# Mutating a minibinder against CcmA

The target is the cytochrome c biogenesis ATP-binding export protein CcmA from Sutterellaceae, possibly a single domain of it: MNQDSDHQKAPAASLRAEGITCVRGERCLYEGLCFEAEPGAVLRLAGPNGAGKTTLMRIVAGLLTPTEGKIFWGGRDTKELGGDFRADLLYIGHLNGVKEELTCLENLRTNATLFGREASREACLDALKQVGLRGFEEEPVRFLSQGQHRRASLSRLYLSEDIPLWILDEPFTALDVKGVASLCRLIERHAASGGITLMTTHQESGLSTPGYRELDVSDFSPARRRARTNPEVTHA

The starting design is a 70-residue minibinder: SLREDIRQAIEDHGFNYDVSERTGFVQAITLPADDDDESEEEYDARFEALFPDLAERVFELIEAHDAAQQ

Predicted structure:
Amino acid sequence: MNQDSDHQKAPAASLRAEGITCVRGERCLYEGLCFEAEPGAVLRLAGPNGAGKTTLMRIVAGLLTPTEGKIFWGGRDTKELGGDFRADLLYIGHLNGVKEELTCLENLRTNATLFGREASREACLDALKQVGLRGFEEEPVRFLSQGQHRRASLSRLYLSEDIPLWILDEPFTALDVKGVASLCRLIERHAASGGITLMTTHQESGLSTPGYRELDVSDFSPARRRARTNPEVTHA
Amino acid sequence: SLREDIRQAIEDHGFNYDVSERTGFVQAITLPADDDDESEEEYDARFEALFPDLAERVFELIEAHDAAQQ
Repeated sequence: MNQDSDHQKAPAASLRAEGITCVRGERCLYEGLCFEAEPGAVLRLAGPNGAGKTTLMRIVAGLLTPTEGKIFWGGRDTKELGGDFRADLLYIGHLNGVKEELTCLENLRTNATLFGREASREACLDALKQVGLRGFEEEPVRFLSQGQHRRASLSRLYLSEDIPLWILDEPFTALDVKGVASLCRLIERHAASGGITLMTTHQESGLSTPGYRELDVSDFSPARRRARTNPEVTHA
Repeated sequence: SLREDIRQAIEDHGFNYDVSERTGFVQAITLPADDDDESEEEYDARFEALFPDLAERVFELIEAHDAAQQ
């Protein structure tokens, strides 16, 4: 009987970044960047625009190779895990990835199916409602605003509660007050189930979860890193 | 199968993909690098220009699969 190997699918892995260095062109954005996110963590990436927040999210998602350093998932190098790591994550970046001639419902179902998520019509309609697209489900996307395009893309989260790692780039920006509240409840529920969220946001979200933390990526810039490693000027 | 047809569509449209050994499904779709100097913004623009055609093809495959299940 192979019972113990089945228990290795046990809950929640931790996410860990070790020594991440990122150089873009001639500019080093950060070096030696480290963090750990345990099950239930909601980690907000902070820092000014251009500090490398989106780049770090892409590094964690395996879409961009860092200059130095590694990402670990459940103690294993994510490069070794490959597609099995990616099955444990959902990345919603800046791109909406829609076909404008298709409806919101068609786009959502197509995207879900492409990545192996079966979604009933009812589940898709509820997901679109949660992002404020009730009444627009059968409208071709080309007739919708860019904010509505963004909301259509975000609806995928409501089909993805069982995915343990969420990486969300500015998920609140296009949502109205009800949409923000709904997404906060979703993130809190995900965290309560042992999920991990890595996100950026320019606005206070109202999230209420014990695992909420911030990481200012600019603390790892070369200048700020050097200041941290030489904090004292005292003499013996 | 629909899964195999989707993988073929991804390849036909010039994308790379990863498959999970645990689930057997596609989990990531990327473009090959255009050159070493491509910025993230340039990559994103290429992706947005090409992905809608793949999405349309996948929609057509889903519709055909659904019809065959009737």

The binder's strands and loop lie by the target's D84, R86, A87 and F115. Its second helix runs from the target's R24 and R58, past L95 and K99, to T110 and L114. All structures and binding outcomes here are model predictions, with no assay behind them. Each step mutates the template, meaning the best design so far.

## Step 1: V19A/S20N/D44F

What happens when the binder's V19, S20 and D44 change together? V19 grazes the target's G83, S20 hydrogen-bonds to its D84, and D44 forms a salt bridge with its R58 and rests on L95.

The variant is predicted to bind far worse and is dropped. F44 packs against the target's R58 and L63, but A19 and N20 make no lasting contact, and the backbones of binder residues 21 and 22 lose their bonds to D84. Losing polar anchors in separate places probably explains it, though no single mutation can be blamed.

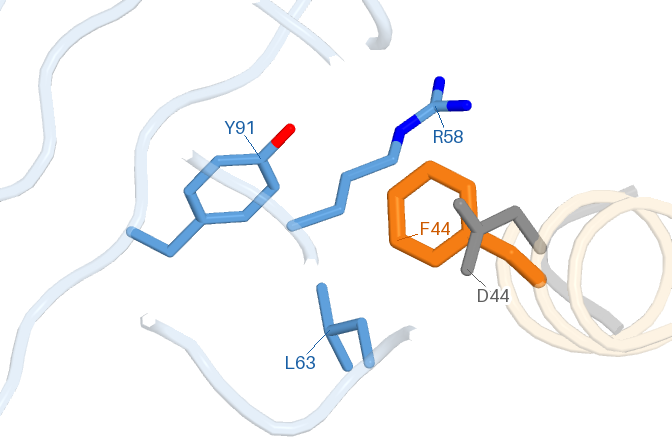
D44F near R58, L63 and Y91, with the old binder laid onto the new pose, the old side chain gray, the new one orange and target residues blue. Dashes in these pictures mark polar contacts in a single prediction; some don't hold up in repeat predictions, and the text doesn't count them.

## Step 2: E21Y

The binder's E21 bonds to the target's D84 through its backbone, while their negative charges sit close together. What does an uncharged tyrosine do here?

The prediction is essentially unchanged, so the template stays. Y21 keeps the backbone bond, which seems to matter more than the side chain. Any relief from repulsion may be offset by contacts lost at the binder's A28 and E48.

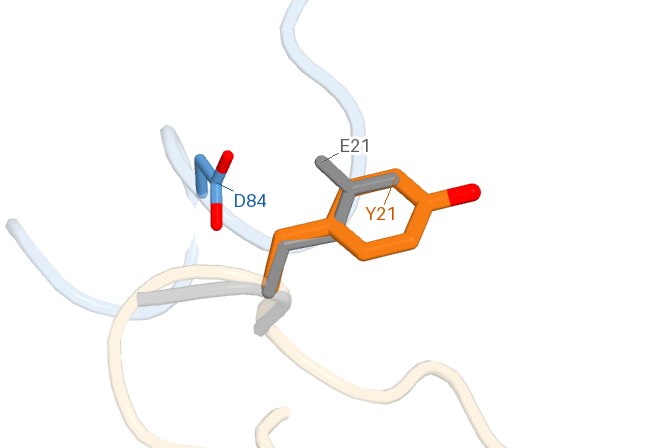
E21Y beside the target's D84.

## Step 3: D18A/E21K/F59Y

The binder's D18 pairs with the target's R86, E21 bonds to D84, and F59 lies against L102 and E106. How does replacing all three play out?

This variant comes out behind in the prediction and is set aside. K21 keeps the backbone bond, and Y59 adds a hydrogen bond to the target's E106. However, A18 cannot pair with R86, and the binder's E40 loses its salt bridge to R58. Those missing charge pairs are a plausible cause.

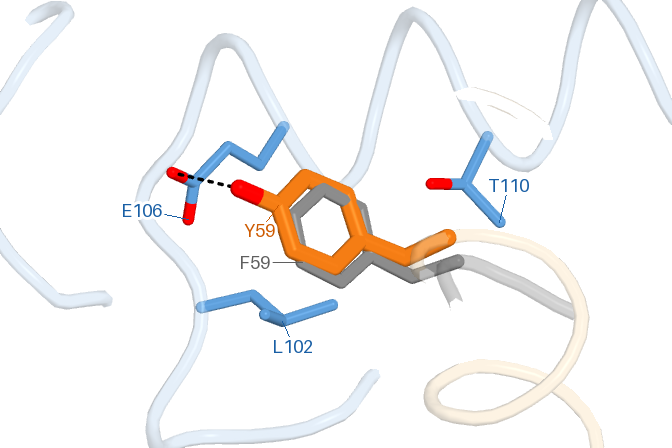
F59Y with the target's L102, E106 and T110.

## Step 4: E40W/V58W/F59D

How do two tryptophans and an aspartate fare on the binder's second helix? E40 forms salt bridges with the target's R24 and R58 and a hydrogen bond with T55. The binder's V58 sits against the target's T110 and L114, and F59 against L102 and E106.

The modelled interface deteriorates sharply, and the template stands. The model cannot place this binder reliably, so its contacts are unknown. Tryptophan may be too bulky, and D59 could repel the target's E106, but both are guesses.

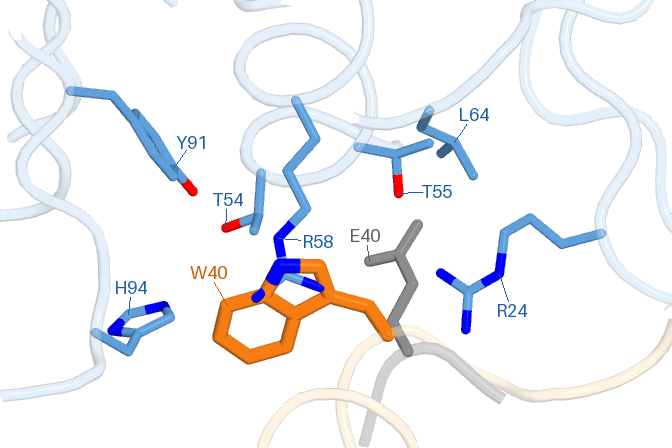
E40W near the target's R24, T55 and R58, with the variant laid onto the earlier design's pose.

## Step 5: I6V

I6, on the binder's first helix, touches the target's L114. Does one carbon fewer matter?

The variant scores below the template and is discarded. V6 still reaches L114, the binder's L2 and I62 pick up contacts, and its E48 loses hydrogen bonds to the target's backbone. Step 2 loses those same bonds at no net cost, so the contacts do not clearly explain this result.

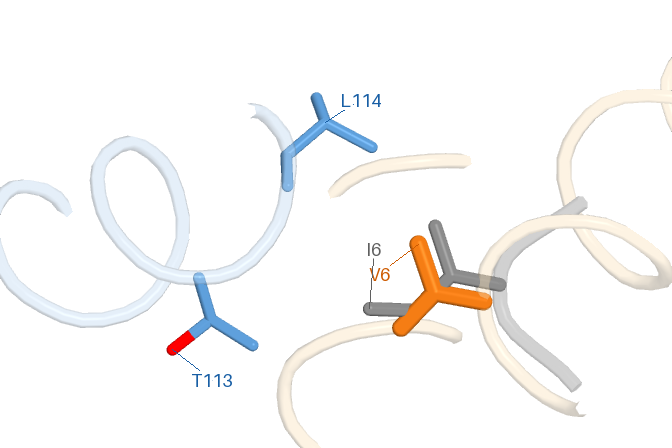
I6V beside the target's T113 and L114.

## Step 6: S20H/A28D/E40Q

The binder's S20 bonds to the target's D84, A28 rests on R86, and E40 engages R24, T55 and R58. What follows from changing them together?

Predicted binding is much worse, and nothing is kept. D28 gains a salt bridge with the target's R86, and H20 bonds to D84 and touches A87. Yet Q40 has no stable contact, and the backbone bonds from binder residues 21 and 22 to D84 disappear. These losses apparently outweigh the new charge pair.

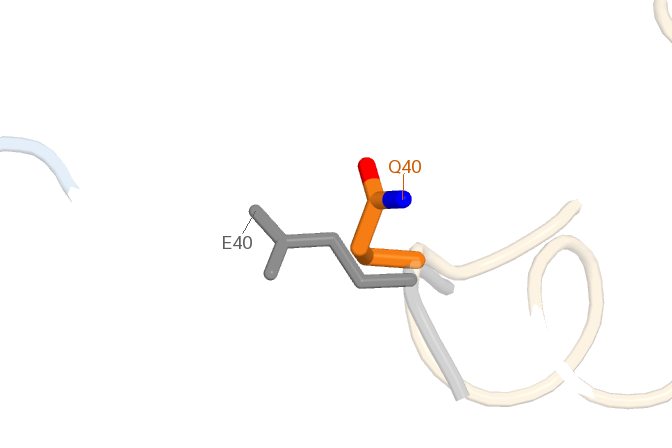
E40Q, with the old binder laid onto the new pose and no target residue near enough to draw.

## Step 7: S20H

What does histidine do by itself in place of the binder's S20, which hydrogen-bonds to the target's D84?

It is predicted to bind worse, so serine stays. H20 leans on the target's A87, while D84 loses its hydrogen bonds to binder residues 20 through 22. The loop's backbone bonds also break in steps 1 and 6, suggesting that the small serine lets it seat properly.

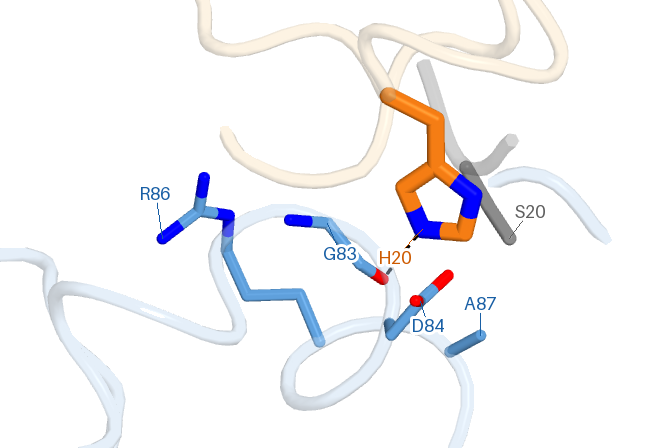
S20H among the target's G83, D84, R86 and A87.

## Step 8: E56L/V58E/F59M

The binder's E56 pairs with the target's K99, V58 contacts T110 and L114, and F59 covers L102 and E106. How does the helix respond to this rearrangement of charged and nonpolar residues?

The variant comes out far behind in the prediction and is not carried forward. M59 keeps its partners, but L56 gives up the salt bridge and E58 retains only the target's L114. The binder's I10 and I29 also lose hydrophobic contacts. A charge against leucine is probably costly, although this step does not isolate it.

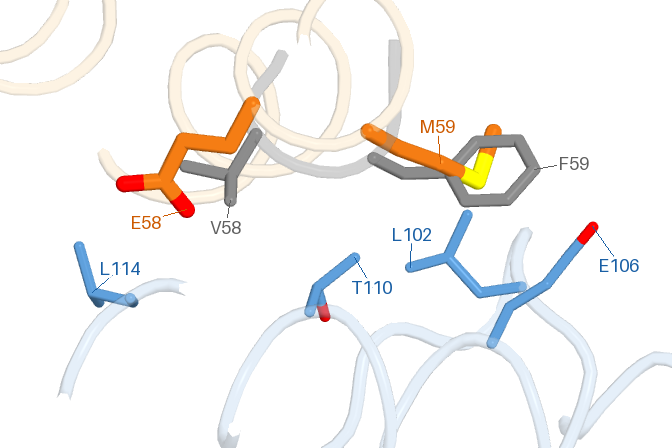
F59M and V58E with the target's L102, E106, T110 and L114.

## Step 9: A28Q

A28, on the binder's second strand, rests against the target's R86. What does a longer, polar side chain do there?

The modelled interface improves, and this variant becomes the template. Q28 packs against the target's L63 and R86 and hydrogen-bonds to R86 and the backbone of A61. Glutamine's amide can both donate and accept hydrogen bonds, which likely suits these partners, and alanine offers no such group.

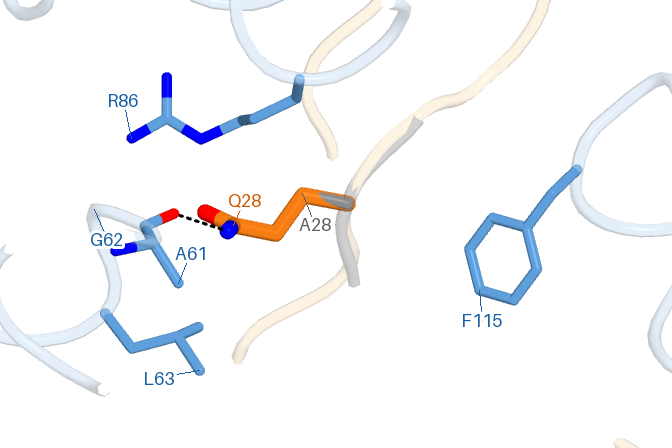
A28Q among the target's A61, L63 and R86.

## Step 10: D36N

The binder's D36 sits in a loop with no consistent target contact. Does removing its charge register?

The variant scores level with the template, which is retained. N36 makes no lasting contact either, as expected for a position outside the interface.

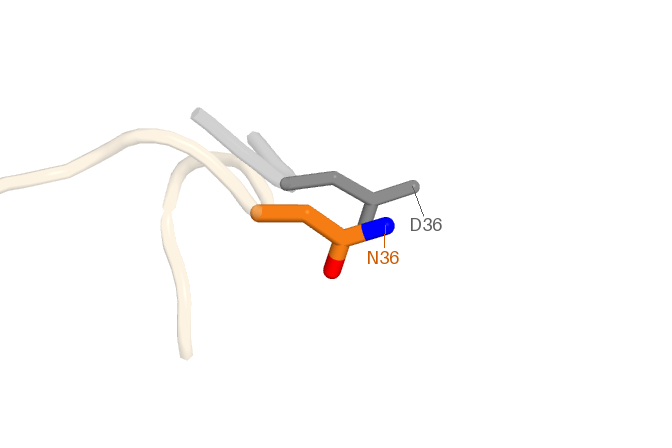
D36N, with no target residue close enough to draw.

## Step 11: Q27A

The binder's Q27 lies against the target's R86 and A87. What comes of trimming it to a methyl group?

The variant is predicted to bind better and takes over as the template. A27 touches the same residues, so the contacts do not explain the gain. Perhaps a compact, nonpolar side chain settles here more easily than a flexible amide.

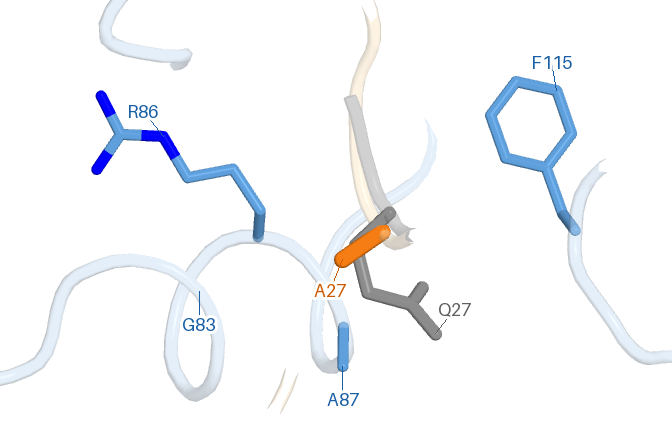
Q27A near the target's G83, R86 and A87.

## Step 12: E40L

In this template, the binder's E40 hydrogen-bonds to the target's T55 and pairs with R58. How does leucine compare?

The two designs come out about even in the prediction, and E40 stays. L40 packs against the target's R24, R58 and L64. Contact with leucine and the arginines' carbon chains seems to compensate for the lost polar bonds.

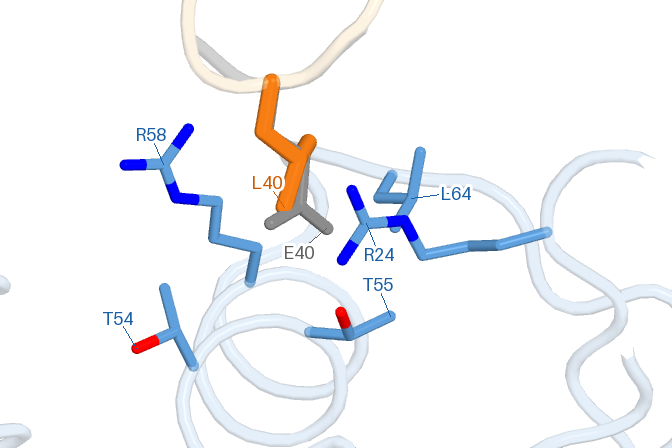
E40L with the target's R24, T55, R58 and L64.

## Step 13: F59Y

The binder's F59 covers the target's L102 and E106. What does adding a hydroxyl do on its own?

Predicted binding hardly moves, leaving the template as it is. Y59 preserves the packing and hydrogen-bonds to the target's E106, a bond that may merely replace one to water. This hints that the other mutations cause the decline in step 3, although the template differs.

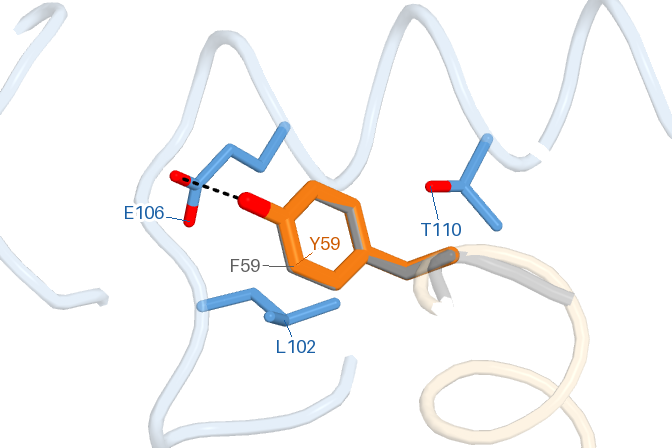
F59Y next to the target's L102, E106 and T110.

## Step 14: F25H/A27V/A55L

The binder's F25 touches the target's G116, A27 meets R86 and A87, and A55 only brushes K99, L102 and T110. What does changing all three bring?

This variant scores above the template and replaces it. H25 hydrogen-bonds to the backbone of the target's G116 and contacts its H7. V27 extends its packing to G83, and L55 settles against V98, T110 and N111. Fuller packing and the new bond probably help, but the credit cannot be divided among the mutations.

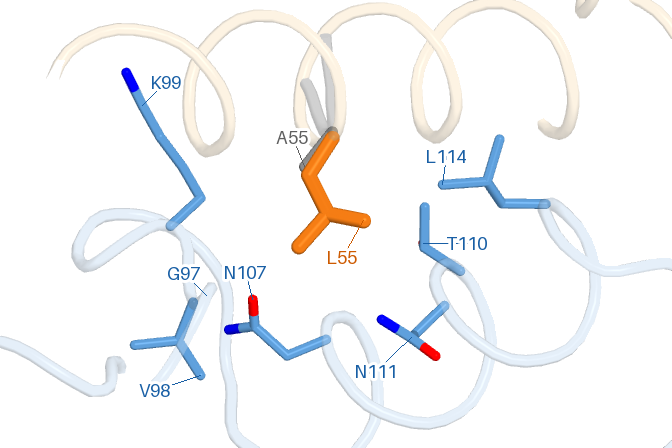
A55L among the target's V98, K99, T110 and N111.

## Step 15: I29V

The binder's I29 packs against the target's L114 and F115. How does the shorter valine fare?

The modelled interface holds steady, and the template keeps I29. V29 retains the target's F115 but loses L114, while the binder's E48 regains a hydrogen bond to the backbone of G97. The lost contact appears dispensable or compensated.

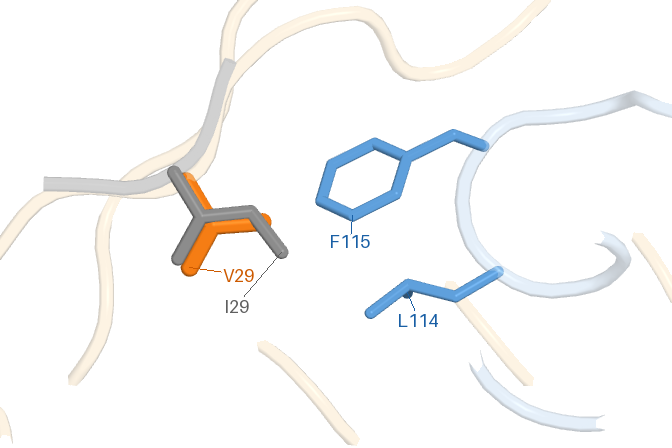
I29V beside the target's L114 and F115.

## The resulting design

The best design comes from step 14 and carries F25H/Q27V/A28Q/A55L. It is predicted to bind far better than the start, and the model is confident in its interface.

Its sequence is: SLREDIRQAIEDHGFNYDVSERTGHVVQITLPADDDDESEEEYDARFEALFPDLLERVFELIEAHDAAQQ

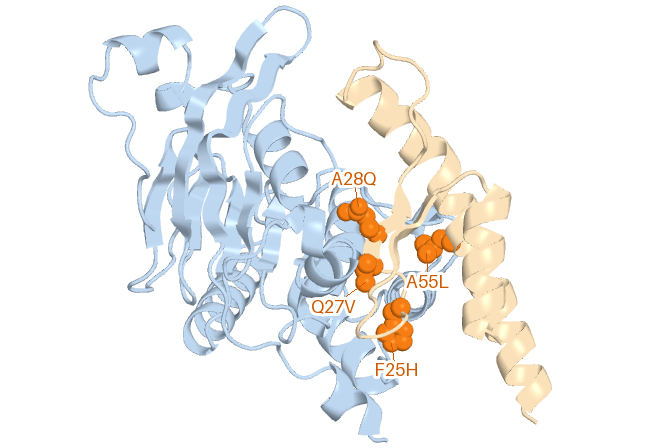
The whole final complex, with the target pale blue, the binder pale orange and side chains that differ from the start as orange spheres.

## What this target wants from a binder

Around the target's D84 and R86, the predictions favor serine at binder position 20, intact backbone bonds from 21 and 22, and glutamine at 28. Position 27 suits a compact, nonpolar side chain. Histidine at 25 and leucine at 55 are favored as part of a set with V27.

The target's T110, L114 and F115 meet the binder's nonpolar I10, I29, V58 and I62. Isoleucine is preferred to valine at 6, while either serves at 29, and either phenylalanine or tyrosine serves at 59. Acidic binder residues at 18, 44, 53, 56 and 66 complement the target's arginines and lysine, although none is tested alone. Position 40 accepts glutamate or leucine.

The predictions argue against enlarging S20. With less certainty, since these mutations come in groups, they also discourage bulk or charge at binder position 58, an acid at 59, and removing the acids at 18, 44 and 56.